# Nanobody substitutions against a DUF2867 domain-containing protein

The starting design is a nanobody (VHH) that sets all three CDR loops against helices, a strand and neighbouring loops of its target, a DUF2867 domain-containing protein from Streptomycetaceae.

Target sequence: MVKQEQWDVEMSHSRTIQAPPALVWRSLFEVRGTDLPVAGAFLQIRDFPGRLAGRVPAAPRSRTLFERAEDSAFGILSKDEDRLVEMARIARFWEPVPTNGPVVADRAEFDAFRGPGFAKTLISFELTPLGVGTRVVTTTRVATTDSTARRRFLVYWYLIGRFAGVLRTAMLAAMERRALALASGAA

Starting nanobody: QVQLQESGGGLVQAGGSLRLSCAASGRTNSILRVGWFRQAPGKEREFVAAINMFTGKTNYADSVKGRFTISRDNAKNTVYLQMNSLKPEDTAVYYCAANLFRSRTDDFGYWGQGTQVTVSS

Two binder phenylalanines share a largely hydrophobic patch: F54 in CDR2 rests against target F29, F66, I76 and K79, and F101 in CDR3 against target F66, A69, E70, F74, G75 and I76. Around them, binder N29 hydrogen-bonds to the target's L77 backbone, binder R27 pairs with target E109, and framework residues R72 and N74 engage target E81.

Numbering is sequential along each chain and follows no antibody scheme. All structures and effects on binding here are computational predictions, not measurements. Each variant is built on and compared with the reference, the best design so far.

## R27->I, T55->L and R102->K

Together, R27->I in CDR1, T55->L in CDR2 and R102->K in CDR3 are predicted to weaken binding greatly. In the reference, R27 touches target A105 and forms a salt bridge with E109, T55 meets target F29, and R102 lies against target A73 and V103. The variant cannot be placed reliably on the target. Losing the salt bridge may matter, but no substitution can be blamed individually.

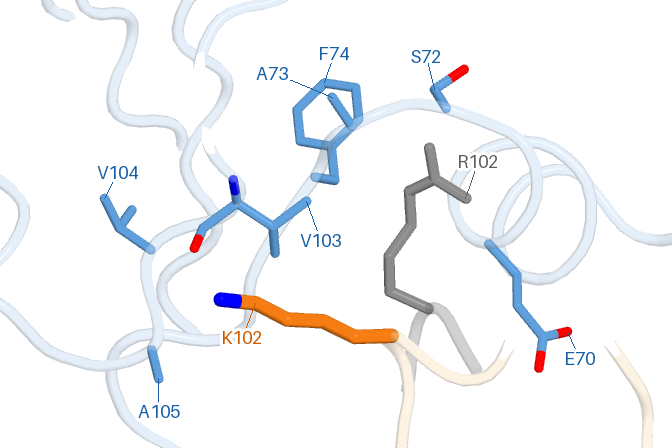
R102->K is overlaid on the earlier pose near target A73 and V103, with the old side chain gray, the new one orange and target residues blue. In every panel, a dashed line is a polar contact in that particular model; the discussion ignores those that don't recur across predictions.

## G56->W, K57->I and R102->S

Combining G56->W and K57->I in CDR2 with R102->S increases predicted affinity, and this variant becomes the reference. W56 reaches target E81, where glycine has no lasting contact. I57 leans on target R26 and removes a positive charge close to target R32. S102 gives up arginine's packing and only grazes target E70 and F74. Relief of charge repulsion is a plausible contributor, though the three effects cannot be separated.

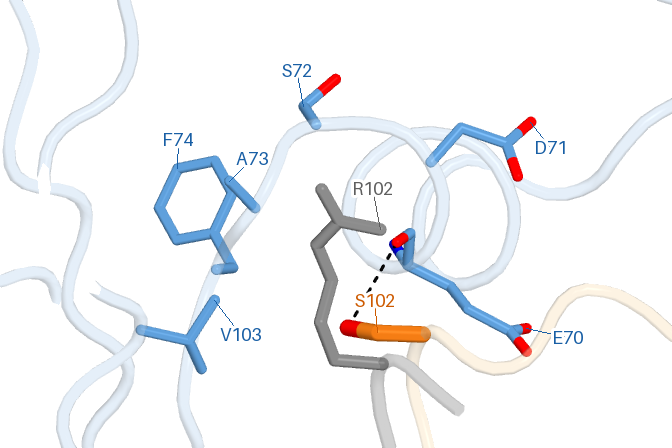
R102->S is shown with target E70, A73, F74 and V103.

## T55->V

T55->V is predicted to strengthen binding and is carried forward. Valine keeps the contact with target F29 and adds one with R26. It replaces threonine's hydroxyl with a methyl group, which probably suits the neighbouring aromatic ring better. Elsewhere, binder R104 gains a hydrogen bond to the target's D71 backbone, while binder W56 and I57 lose their contacts.

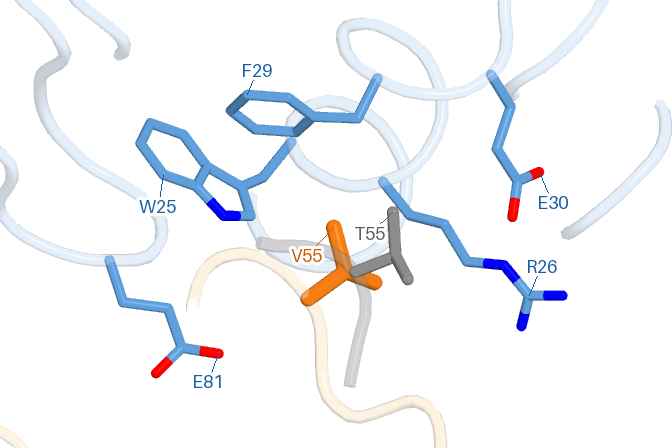
T55->V is shown beside target R26 and F29.

## F54->Y

The F54->Y variant scores far below the reference. Tyrosine retains the packing against target F29, F66, I76 and K79, and its backbone still hydrogen-bonds to target W25. Only binder R104's hydrogen bond disappears, so the contacts explain little. The added hydroxyl may be costly to bury among nonpolar groups.

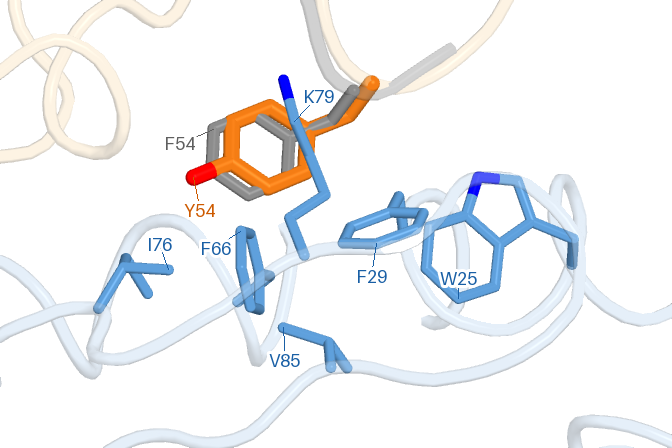
F54->Y is shown among target W25, F29, F66, I76 and K79.

## S102->I

S102->I is predicted to be harmful. Isoleucine settles against target V103, which serine only brushes, and binder R104 gains a salt bridge with target D71. These apparent gains do not explain the result; a branched side chain might restrict the CDR3 loop.

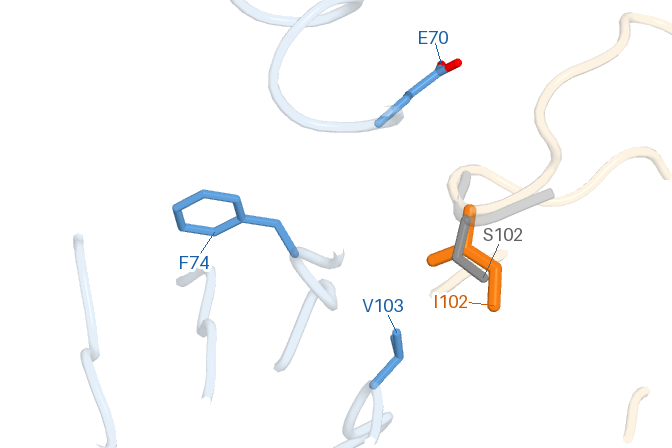
S102->I is shown with target E70, F74 and V103.

## S30->R

S30->R in CDR1 is predicted to destabilize the complex severely. Neither residue holds a persistent contact with the target. Binder N29 gains a hydrogen bond to the target's I76 backbone and binder R104 loses its bond to target D71, which suggests an indirect effect without accounting for its size.

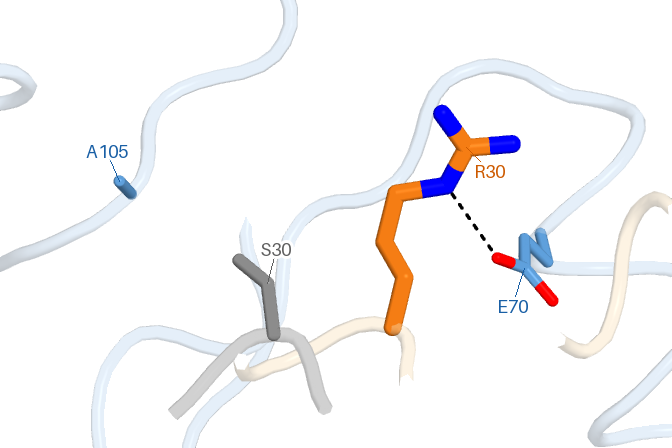
S30->R is shown with target E70 and A105.

## F54->V

Predicted affinity falls sharply with F54->V. The nanobody no longer has a well-defined placement. Valine is hydrophobic, but probably too short to replace a ring that spans target F29, F66, I76 and K79.

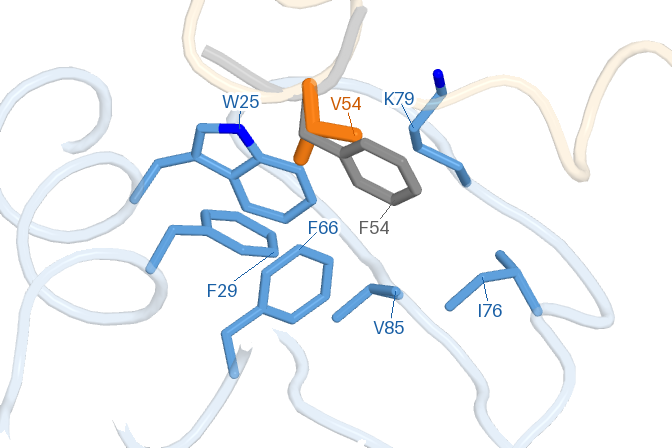
F54->V is overlaid on the earlier pose among target F29, F66, I76 and K79.

## S30->R, F54->N and F101->Y

The variant with S30->R, F54->N and F101->Y scores far below the reference. Both central phenylalanines become more polar, and no dependable binding geometry emerges. Disruption of the hydrophobic contacts is a reasonable guess, but S30->R alone already carries a large predicted penalty.

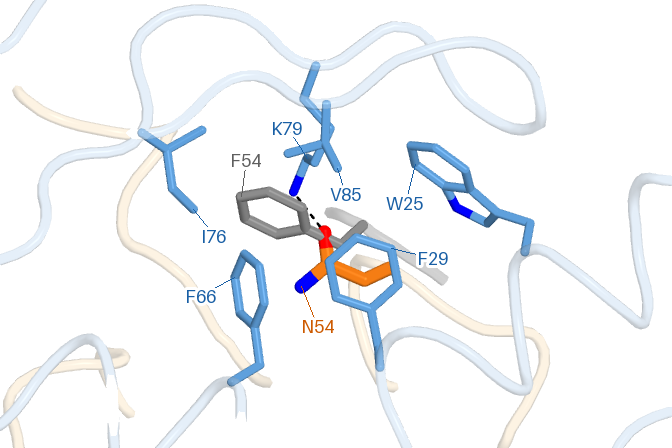
F54->N is shown with target F29, F66, I76 and K79.

## N29->E

N29->E in CDR1 is predicted to be very harmful. Asparagine sits against target I76 and hydrogen-bonds to the L77 backbone, whereas the glutamate variant's position is uncertain. A longer, negatively charged side chain seems poorly matched to this strand.

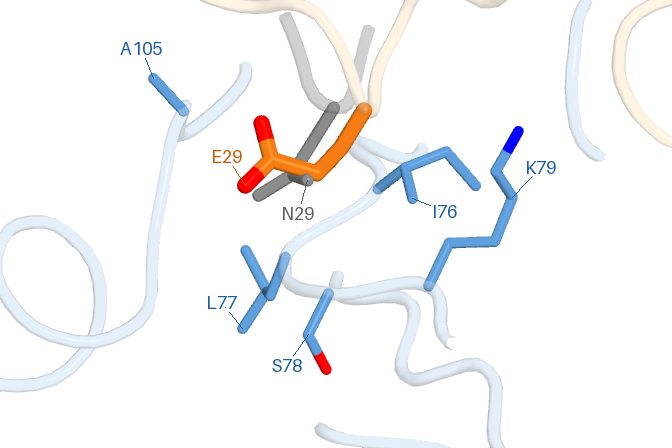
N29->E is shown beside target I76, L77, S78 and K79.

## F101->V

F101->V is predicted to weaken binding substantially. Valine still reaches target F66, E70 and I76 but loses A69 and F74, and binder R104's hydrogen bond also goes. The site appears to need the breadth of the ring as well as its hydrophobicity.

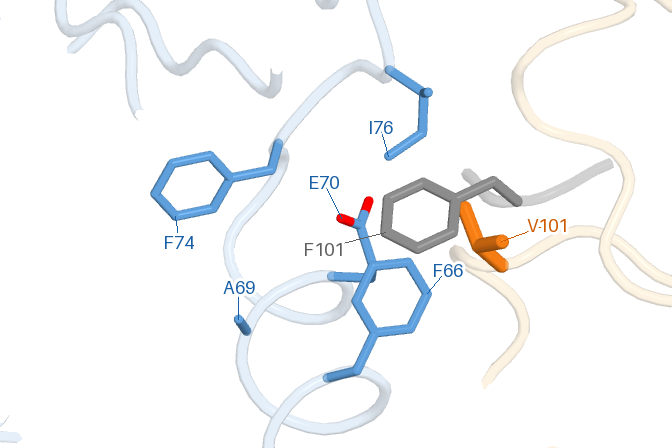
F101->V is shown among target F66, A69, E70, F74 and I76.

## F54->R

With F54->R, predicted affinity decreases. The nanobody adopts a different pose, in which arginine leaves the hydrophobic patch and hydrogen-bonds to the backbone of target E70, S72 and F74. This alternative arrangement may explain why the penalty is smaller than for tyrosine or valine.

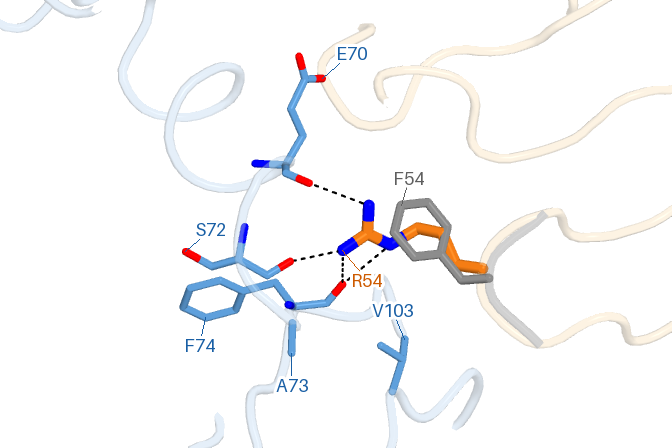
F54->R is shown near target E70, S72 and F74, with the old binder overlaid on the new pose.

## L32->K

L32->K in CDR1 is predicted to stabilize the complex and joins the reference. Leucine's contact with target F66 gives way to a salt bridge with target E70, and the backbone of binder S102 gains a hydrogen bond to the same glutamate. At this rim of the hydrophobic patch, pairing a charge appears more valuable than another nonpolar contact.

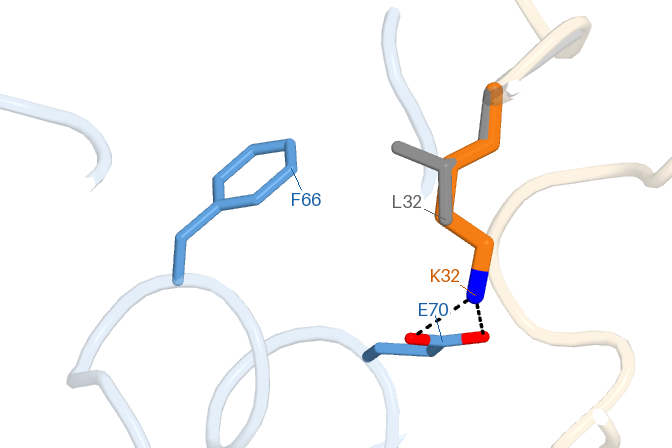
L32->K is shown with target F66 and E70.

## I31->V, V55->N and S102->F

Introducing I31->V, V55->N and S102->F together greatly lowers predicted affinity. The pose shifts, with F102 lying against target F66, F74, G75 and I76. N55 keeps target R26 but trades F29 for a hydrogen bond to E30, and V31 loses a faint contact with target K79.

Binder N29, S30 and W56 gain contacts, but K32 loses its salt bridge, F54 loses target F66, and F101 loses target A69. The new ring may compete with the existing two, although its effect is not isolated.

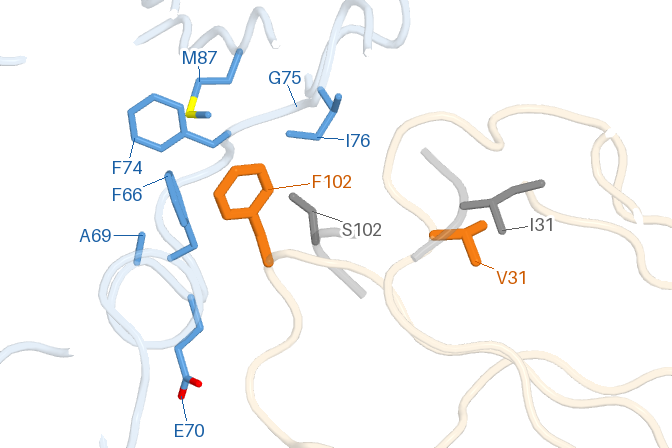
S102->F and I31->V are shown with target F66, F74, G75 and I76.

## D106->G

D106->G in CDR3 is predicted to be harmless, scoring about level with the reference, and is not carried forward. Neither aspartate nor glycine engages the target consistently, which fits the lack of effect.

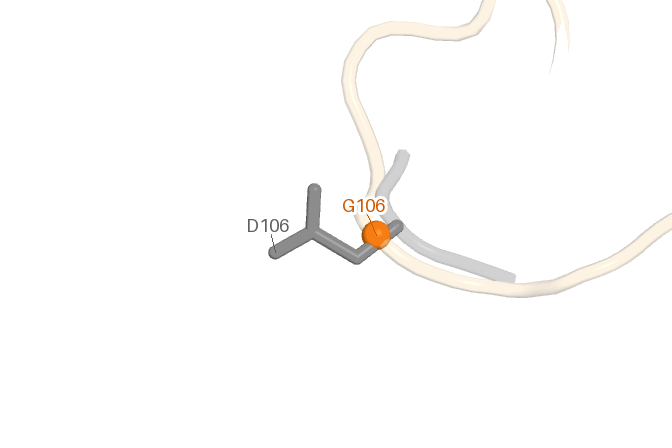
D106->G is shown with no target residue near enough to draw.

## N29->D

N29->D is predicted to destabilize the complex strongly. Aspartate touches target S78 but loses the I76 contact and the L77 backbone bond, and binder S102 and R104 lose their hydrogen bonds too. Aspartate is about the size of asparagine, so the likely problem, shared with glutamate, is the negative charge or the missing hydrogen-bond donor.

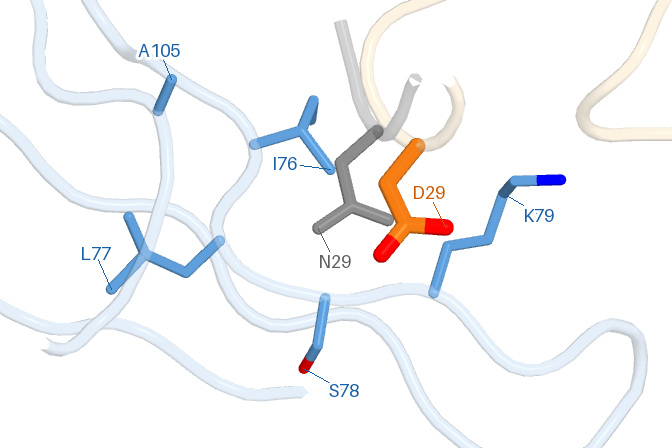
N29->D is shown beside target I76, L77 and S78.

## K32->S

The K32->S variant scores below the reference. Serine hardly reaches target E70, and both the salt bridge and binder S102's backbone bond are lost. This supports the inference that lysine helps through its charge and reach.

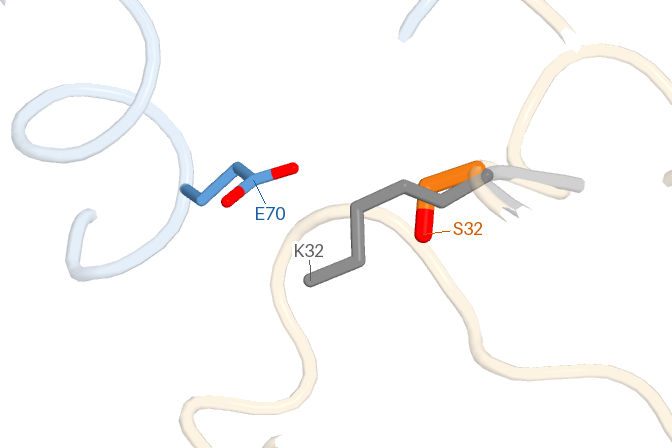
K32->S is shown with target E70.

## Final design: L32->K, T55->V, G56->W, K57->I and R102->S

The best design is the reference established by L32->K. It scores far above the starting nanobody, and its interface is predicted with moderate confidence.

Final sequence: QVQLQESGGGLVQAGGSLRLSCAASGRTNSIKRVGWFRQAPGKEREFVAAINMFVWITNYADSVKGRFTISRDNAKNTVYLQMNSLKPEDTAVYYCAANLFSSRTDDFGYWGQGTQVTVSS

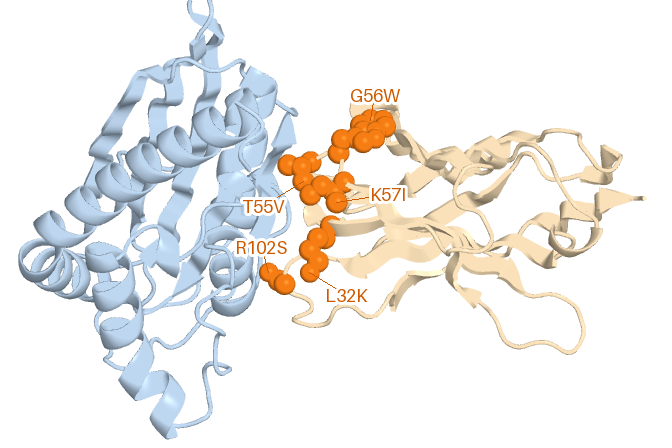
The whole final complex is shown with the target pale blue, the binder pale orange and side chains that differ from the start as orange spheres.

## What this target wants from a binder

The predictions favor phenylalanines at binder positions 54 and 101, covering the patch around target F66 and I76, with valine at 55 beside target R26 and F29. At the edges they favor asparagine at 29 for the target's L77 backbone and lysine at 32 for target E70. Small serine is preferred to isoleucine at binder 102. The binder also retains R27 against target E109, and R72 and N74 against target E81. Its W56 and I57 hold no steady final contacts, so their individual value is uncertain.

The predictions argue against acidic residues at binder 29, arginine at 30, serine in place of lysine at 32, and shrinking either central ring. Position 54 is especially selective, disfavoring a charge or even one added hydroxyl. Extra contacts are not enough to raise predicted affinity, particularly when they come at the expense of the aromatic core and its surrounding polar bonds.